A lysine on a surface loop of the target, a GNAT family N-acetyltransferase from Cyanobacteriota, held its positive charge against an acidic loop of the antibody's light chain. The rest of the site spread across short helical stretches, strands and neighbouring loops. The structures and binding effects described here were all computed, and none was measured.

The target sequence: MNNVIIKIVDFPEDFAAIKAIRITVFQEEQGVDPALEFDGKDEISQHLIAYLNQQAVGTARIRYLDNKTAKLERLAVLSTARGKGIGQQIMEKALEIIACKNIQEVVIHSQEYIKDLYEKLGFVQEGEIFIEADISHVRMKKKL

The starting antibody Fv: VH: QITLKESGPTLVKPTQTLTLTCTFSGFSLTLEGDGISWIRQPPGKALEWLASIWSKDIKVYNPSLKSRLTVTKDTSKNQVVLTMTNMDPVDTATYYCARLQKNLLLYWGQGTLVTVSS VL: DIQMTQSPSSLSTSVGDRVTITCRASQDIVDEVAWYQQKPGKAPKLLIYDADSLFSGVASRFSGSGSGTDFTFTISSLQPEDVATYFCQQAIYSRLTFGQGTKLEIK

Predicted structure:
């Protein structure tokens, strides 16, 4: 049976598992340079980790830019756990956490093909569609 | 270690076509996040982006130069080729290739000065 | 296209001084700005990305800040080897644009 548990953690809790997921998804699958992927902001960020049947399979990072704005980034789900709604559950949990704080808006940069997921979560496209890494991207914001 | 090197002619006559090759090592254009950009710099002047190409053969060109530029790649040789037609003395510049990720130019080649004159 | 406007165009100051260079984007780029150093006769080198993240191997005296349209690059204590031209670049769109550069010299 699929048992999904999503934890909200502060650095350095569970970070070894978070790091392993991000290396696999961003560096090994996508080729992101390690110097860009580990940008020195993990220590000041709040993290989510998703477990499927006691295995760490997904993560996201919440970065508070100031008293009013949060950036939701580094969403990653291992390929073996994709297609099970785990990415959406991580993002929903992240939004719950942010809503409990004095935050007025959440910002993401989304690949366009998953824009509909974020629209269901209350995000609105801001600005033009742009191309990065062979894929159309959009900036999106959600007012809280 | 990531390196890039530009090669091609250093002297071109007006109206000729410039062909430059970027040869790189330490990464491949096989993953979706990887690309190569071409940038030029006239002596003593600002940087000007020319074109980018990504692993899935998506290409973007500087709109002011688009009719003159073509960028292609050979993934098996770790090479990207820039072609610029109808060269003019104002195109005299140092031409660079650089590794592109997330619209950032992470590592640059040393550059090659191309002089356009009779 | 997003225009990036740097200020000042040139700057002359003393070893040990704090150096501040600014860059303004013609539209909101969130934190998607990079800063490059180009020493005389050399290729540019990435120093800072995402407004305030240091790239690998970059000395801690370099820093960046800002969001939206207004960005700042700082050298906390100028060293002789920091003589260079500094460029900002927006990284939010694939059609890359640079500031015109700031030439930094030592008095």
């Amino acid at each position: 049976m699929n048992n999904v548990i999503i934890k909200i953690v502060d650095f350095p809790e569970d970070f070894a598992a978070i790091k392993a997921i991000r290396i696999t998804v961003f560096q090994e699958e996508q080729g992101v340079d390690p110097a860009l992927e580990f940008d020195g902001k993990d220590e000041i960020s709040q993290h989510l980790i998703a477990y499927l049947n006691q295995q760490a399979v997904g993560t996201a990072r919440i970065r508070y830019l100031d008293n009013k704005t949060a950036k939701l980034e580094r969403l990653a789900v291992l390929s073996t756990a994709r297609g099970k709604g785990i990415g959406q559950q991580i993002m929903e949990k992240a939004l719950e956490i942010i809503a409990c704080k004095n935050i007025q808006e959440v910002v993401i940069h989304s690949q366009e093909y998953i824009k509909d997921l974020y629209e269901k979560l209350g995000f609105v496209q801001e600005g033009e569609i742009f191309i990065e890494a062979d894929i159309s991207h959009v900036r999106m914001k959600k007012k809280l | 270690q990531i390196t890039l090197k530009e090669s091609g002619p250093t002297l071109v006559k007006p109206t000729q076509t410039l062909t430059l090759t970027c040869t790189f090592s330490g990464f491949s254009l096989t993953l979706e996040g990887d690309g190569i950009s071409w940038i030029r710099q006239p002596p003593g002047k600002a940087l000007e982006w020319l074109a980018s190409i990504w692993s899935k053969d998506i290409k973007v060109y500087n709109p002011s130069l688009k009719s003159r530029l073509t960028v292609t790649k050979d993934t098996s040789k770790n090479q990207v080729v820039l072609t610029m037609t109808n060269m003019d003395p104002v195109d005299t510049a140092t031409y660079y290739c650089a590794r592109l990720q997330k619209n950032l130019l992470l590592y640059w080649g040393q550059g090659t000065l191309v002089t356009v004159s009779s | 296209d997003i225009q990036m406007t740097q200020s000042p165009s040139s700057l002359s100051t003393s070893v040990g001084d704090r150096v501040t260079i600014t860059c303004r984007a013609s539209q909101d780029i969130v934190d998607e700005v990079a800063w490059y150093q180009q020493k005389p006769g050399k290729a540019p080198k990435l120093l800072i990305y995402d407004a305030d993240s240091l790239f690998s191997g970059v000395a801690s005296r370099f820093s960046g800040s800002g969001s939206g349209t207004d960005f700042t690059f700082t050298i906390s204590s100028l060293q002789p080897e920091d003589v260079a031209t500094y460029f900002c670049q927006q990284a939010i769109y694939s059609r890359l644009t640079f500031g015109q550069g700031t030439k930094l010299e030592i008095k």

Numbering runs sequentially along each chain. Each round edited the best design so far, called the reference, and was compared with it.

Round 1 tried heavy-chain Leu106Ile, where the leucine rested against target Asp33 and Leu36. The edit likely left complex formation unaffected, by prediction, and was not kept. Isoleucine reached the same residues, suggesting that branching mattered little here.

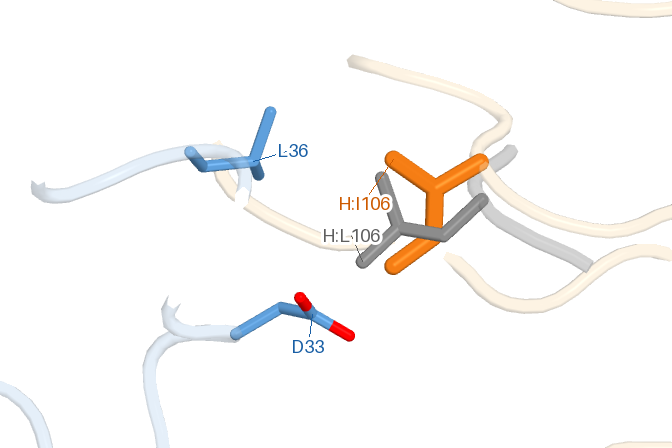
Heavy-chain Leu106Ile beside target Asp33 and Leu36, with the old side chain gray, the new one orange and target residues blue. Throughout, dashed lines are the polar contacts of just the one model drawn; the discussion ignores those that don't recur across predictions.

Round 2 paired heavy-chain Leu31Gln with light-chain Ile92Thr. The leucine lay on target Gln30 and Gly31, while the isoleucine grazed target His109, Phe130 and Arg139. The pair was expected to leave affinity intact, so the reference stood. Glutamine gave up packing on target Gln30 for a hydrogen bond to the Glu28 backbone, perhaps an even trade, and threonine stayed peripheral.

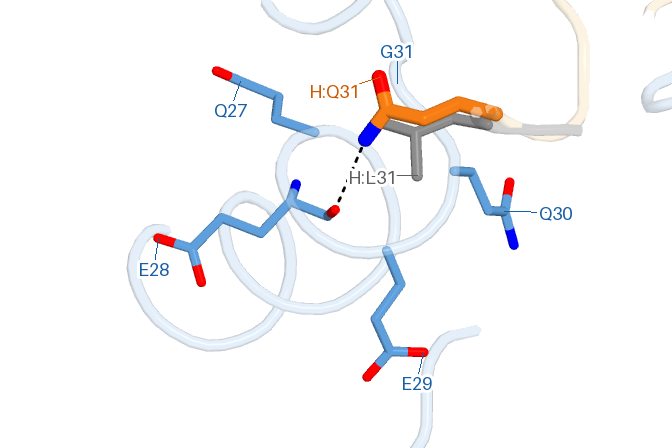
Heavy-chain Leu31Gln beside target Gln27 through Gly31.

Round 3 combined heavy-chain Ser55Ala and light-chain Asp31Tyr. The serine brushed target Asp134, and the aspartate formed salt bridges with target Arg63 and Lys71. Calculations indicated that the pair disfavored complex formation, and it was dropped. Alanine made no lasting contact, tyrosine only skimmed Lys71, and light-chain Glu32 also lost its bridge to that lysine. Lost charge pairing was a plausible cause, though neither edit was tested alone.

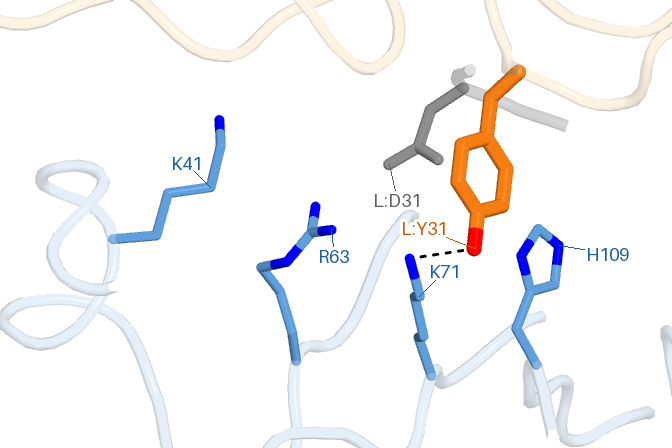
Light-chain Asp31Tyr with target Lys41, Arg63, Lys71 and His109.

Round 4 made light-chain Phe55Pro, replacing a ring that covered target Ala35 and Leu36. The predicted effect on binding was unfavorable. Proline scarcely reached Ala35, and light-chain Ser53 lost its hydrogen bond to the target Asp39 backbone. This hydrophobic patch of helix probably needed the larger side chain.

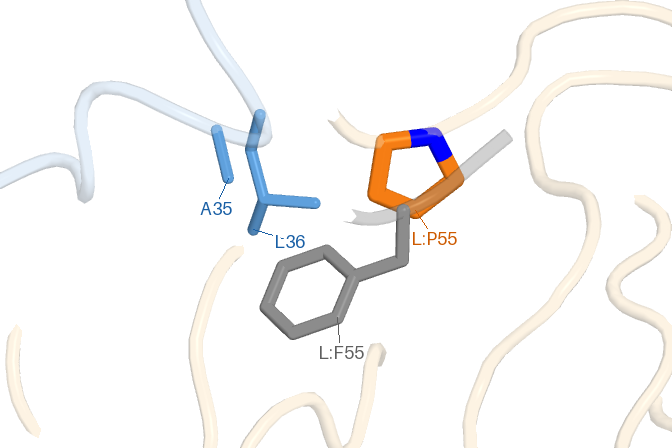
Light-chain Phe55Pro with target Ala35 and Leu36.

Round 5 introduced light-chain Ser53His, where the serine hydrogen-bonded to target Lys41 and the Asp39 backbone. Carrying it, the binder was predicted to be greatly impaired relative to the reference. No reliable pose emerged, so the new contacts were unknown, but a ring may have been too bulky for the hydroxyl's place.

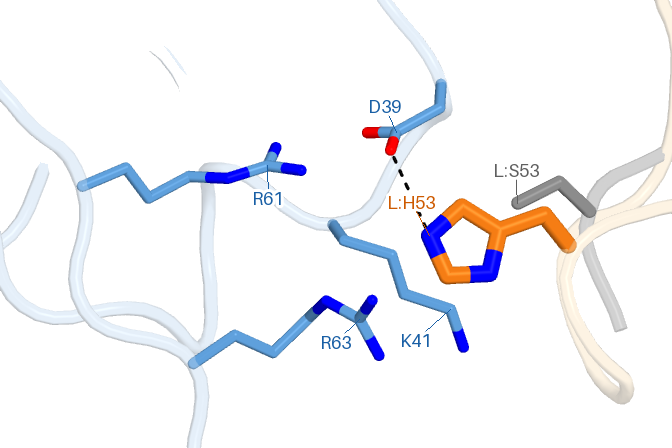
Light-chain Ser53His with target Asp39, Lys41, Arg61 and Arg63.

Round 6 tried light-chain Ser53Asp, replacing the same link to target Asp39 and Lys41. As modelled, it likely disfavored complex formation strongly, and the pose was again uncertain. Aspartate could in principle pair with the lysine, but it cannot donate a hydrogen bond as serine does and may have been repelled by Asp39.

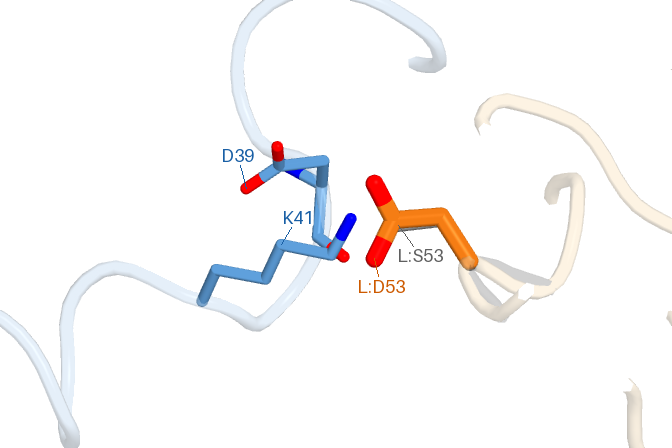
Light-chain Ser53Asp, laid onto the reference pose, with target Asp39 and Lys41.

Round 7 joined light-chain Tyr49Arg and Ser53Thr. Alongside the serine's bonds to target Asp39 and Lys41, the framework tyrosine bonded to the target Ala35 backbone and leaned on Leu36 and Asp39. The edits were expected to lower affinity and were set aside. The variant could not be placed with confidence. Losing the aromatic ring or crowding the hydroxyl with a methyl group could each have contributed.

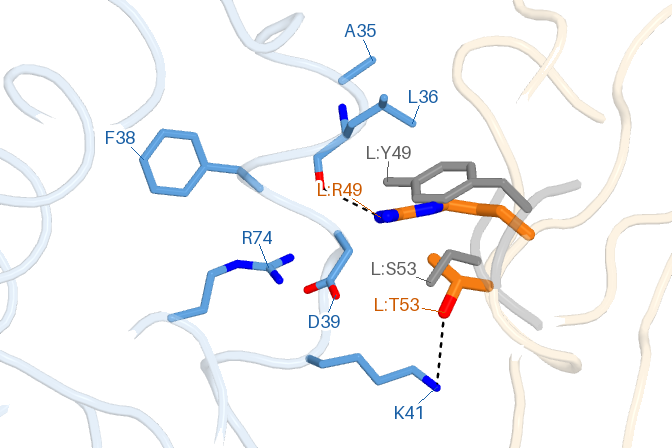
Light-chain Tyr49Arg and Ser53Thr with target Ala35, Leu36, Asp39 and Lys41.

Round 8 made heavy-chain Glu32Pro in CDR-H1, where the glutamate only skirted target Gln30, Gln111 and Ala133 through Ile135. Calculations indicated that the edit strongly favored complex formation, and this variant became the reference. Proline nestled against target Gln30, Ala133 and Asp134, with a backbone-to-backbone hydrogen bond to Asp134. It probably stiffened the loop in a suitable shape while removing a negative charge near that aspartate.

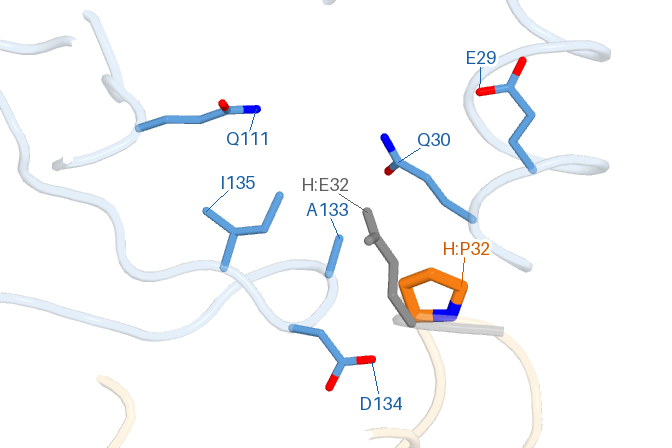
Heavy-chain Glu32Pro with target Gln30, Gln111, Ala133 and Asp134.

Round 9 tested light-chain Ile92Val, at an isoleucine that now pressed on target Arg139. The computed effect was favorable, and the edit was carried forward. Valine made only glancing contact with target Phe130 and Arg139, so the contacts did not explain the gain.

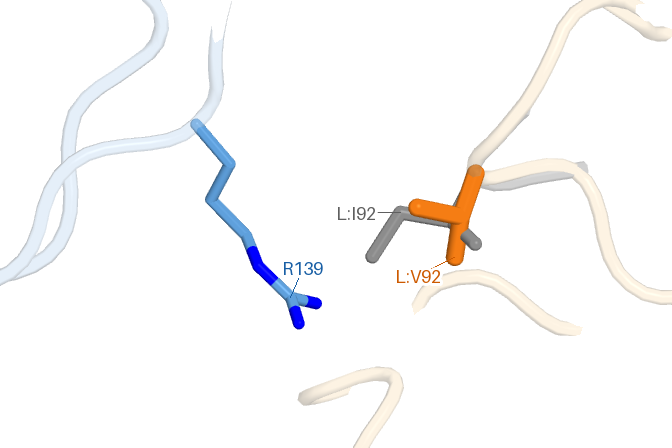
Light-chain Ile92Val beside target Arg139.

Round 10 combined light-chain Asp31Tyr and Glu32Ala. The aspartate bridged to target Arg63 and Lys71, while the glutamate paired with Lys71 and hydrogen-bonded to His109. With both edits, the binder was predicted to bind far more weakly than the reference. Neither new residue held a contact, and heavy-chain Pro32 lost its bond to target Asp134. These basic target strands seemed to need acidic partners.

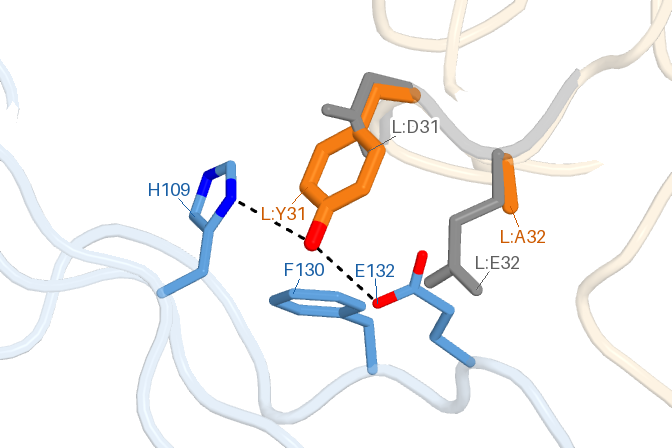
Light-chain Asp31Tyr and Glu32Ala with target His109, Phe130 and Glu132, the old binder laid onto the new pose.

Round 11 introduced heavy-chain Gln101His in CDR-H3. The glutamine lay against target Val32 and hydrogen-bonded to the backbone of Gly31 and Asp33. In the model, the edit likely disfavored complex formation by a wide margin. No dependable pose was found, but histidine presumably could not match the reach and bonding geometry of the flexible amide.

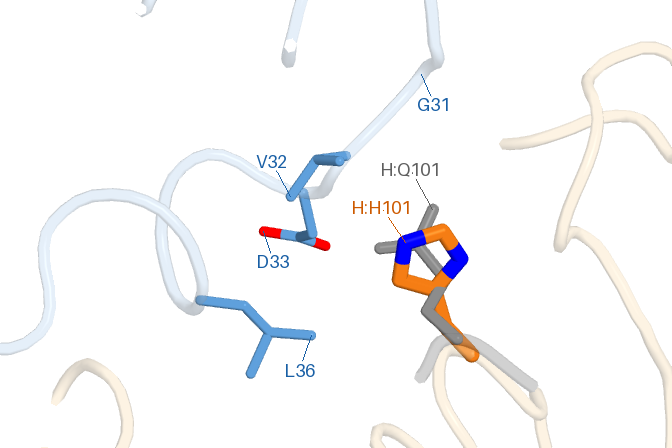
Heavy-chain Gln101His with target Gly31, Val32, Asp33 and Leu36.

Round 12 tried heavy-chain Leu106Ser, returning to the leucine on target Asp33 and Leu36. The edit was expected to leave affinity about the same and was not adopted. Serine had no persistent contact with the target. Since isoleucine was also tolerated, packing here apparently contributed little.

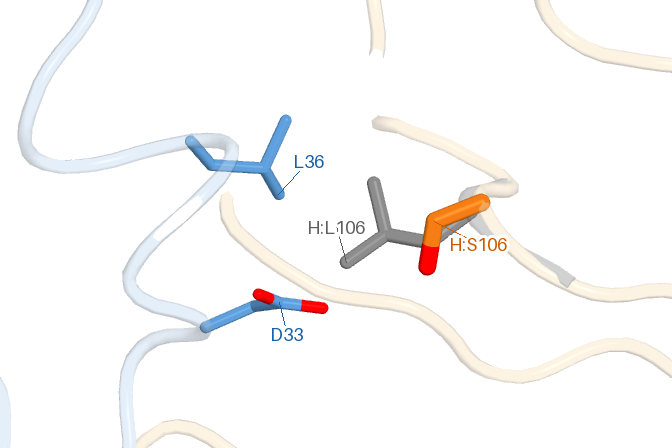
Heavy-chain Leu106Ser with target Asp33 and Leu36.

Round 13 made heavy-chain Asn103Val, where the asparagine lightly touched target Phe130 and Ile131. Calculations indicated that it strongly disfavored complex formation. Valine still grazed Ile131, but contacts shifted elsewhere, and heavy-chain Lys102 came off target Val32. The asparagine may have supported the shape of CDR-H3, since its own contacts did not account for so large an effect.

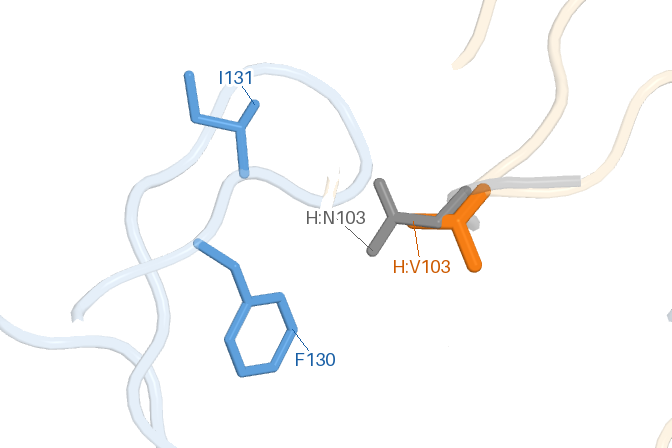
Heavy-chain Asn103Val with target Phe130 and Ile131.

Round 14 tested heavy-chain Asp34Glu, at an aspartate just within reach of target Gln30 and Gly31. The predicted effect was very unfavorable. Glutamate brushed target Gly31 and Asp134, while heavy-chain Leu31 lost its packing and heavy-chain Pro32 left target Ala133. With the charge unchanged, the extra length probably displaced CDR-H1.

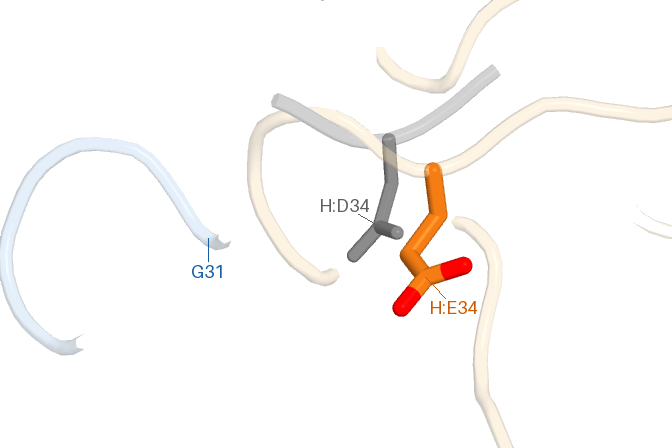
Heavy-chain Asp34Glu beside target Gly31.

Round 15 paired heavy-chain Gly33Ala with light-chain Ile29Leu. The glycine shared a backbone hydrogen bond with target Gln30, and the isoleucine hardly met target Arg139. Carrying both, the binder was improved in predicted binding and became the reference. Alanine kept the bond and added packing on target Gln30, Gly31 and Val32, while leucine remained marginal. The new methyl group may have filled a small gap, although the two edits were never separated.

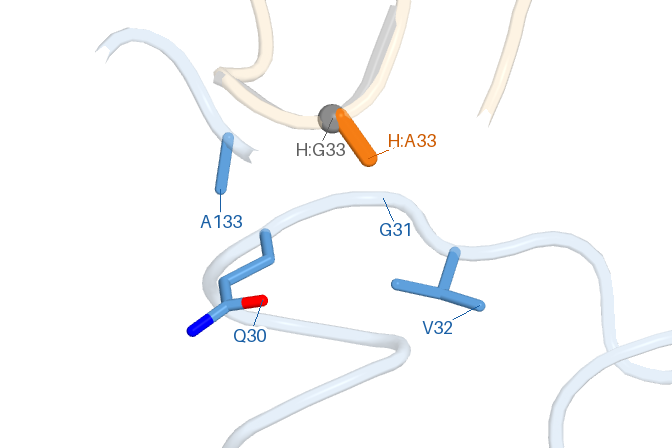
Heavy-chain Gly33Ala with target Gln30, Gly31, Val32 and Ala133.

Round 16 introduced light-chain Ser94Ala, where the serine sat against target Phe130 and hydrogen-bonded to the Ile131 backbone. As computed, the edit likely disfavored complex formation. Alanine held neither contact, and a new bond from light-chain Tyr93 to the target Glu128 backbone apparently did not make up for the missing hydroxyl.

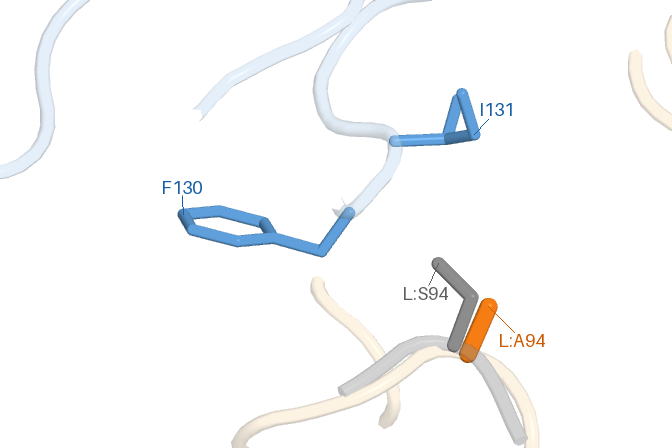
Light-chain Ser94Ala with target Phe130 and Ile131.

Round 17 tried heavy-chain Leu31Lys, at the leucine lying on target Gln30 and Gly31. It was expected to leave affinity intact, and the reference stayed. Like glutamine earlier, lysine kept the Gly31 contact and bonded to the target Glu28 backbone, suggesting that a polar bond could stand in for some packing.

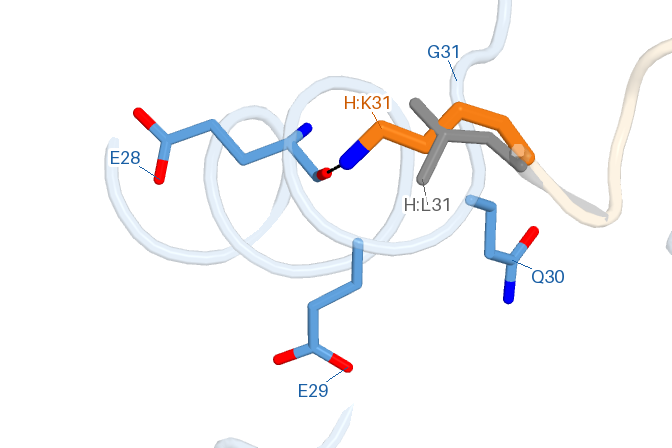
Heavy-chain Leu31Lys beside target Glu28 through Gly31.

The best design overall came from round 15 and carried heavy-chain Glu32Pro and Gly33Ala with light-chain Ile29Leu and Ile92Val. It was predicted to bind far better than the start, through a confidently modelled interface.

Its sequence: VH: QITLKESGPTLVKPTQTLTLTCTFSGFSLTLPADGISWIRQPPGKALEWLASIWSKDIKVYNPSLKSRLTVTKDTSKNQVVLTMTNMDPVDTATYYCARLQKNLLLYWGQGTLVTVSS VL: DIQMTQSPSSLSTSVGDRVTITCRASQDLVDEVAWYQQKPGKAPKLLIYDADSLFSGVASRFSGSGSGTDFTFTISSLQPEDVATYFCQQAVYSRLTFGQGTKLEIK

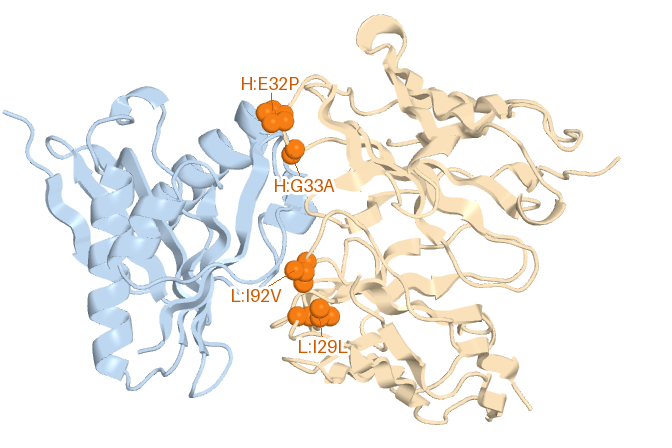
The whole final complex, with the target pale blue, the binder pale orange and side chains that differ from the start as orange spheres.

In the heavy chain, the predictions favored a compact CDR-H1 against target Gln30 and Asp134, with proline at position 32 and, as part of a paired edit, alanine at 33. They also favored the amide of heavy-chain Gln101 for bonding to the target backbone. Heavy-chain Asp34 and Asn103 were best left alone despite their faint contacts, whereas heavy-chain positions 31 and 106 accepted quite different side chains.

In the light chain, the predictions favored acids at 31 and 32 facing target Arg63 and Lys71, aromatic rings at 49 and 55 over target Ala35 and Leu36, and valine at 92. The evidence for light-chain positions 31, 32 and 49 came only from paired edits. Small hydroxyls suited light-chain 53 and 94, where they reached the target backbone. The light-chain changes to avoid were adding bulk or charge at 53, removing the hydroxyl at 94, and stripping away the acids or the aromatic cover.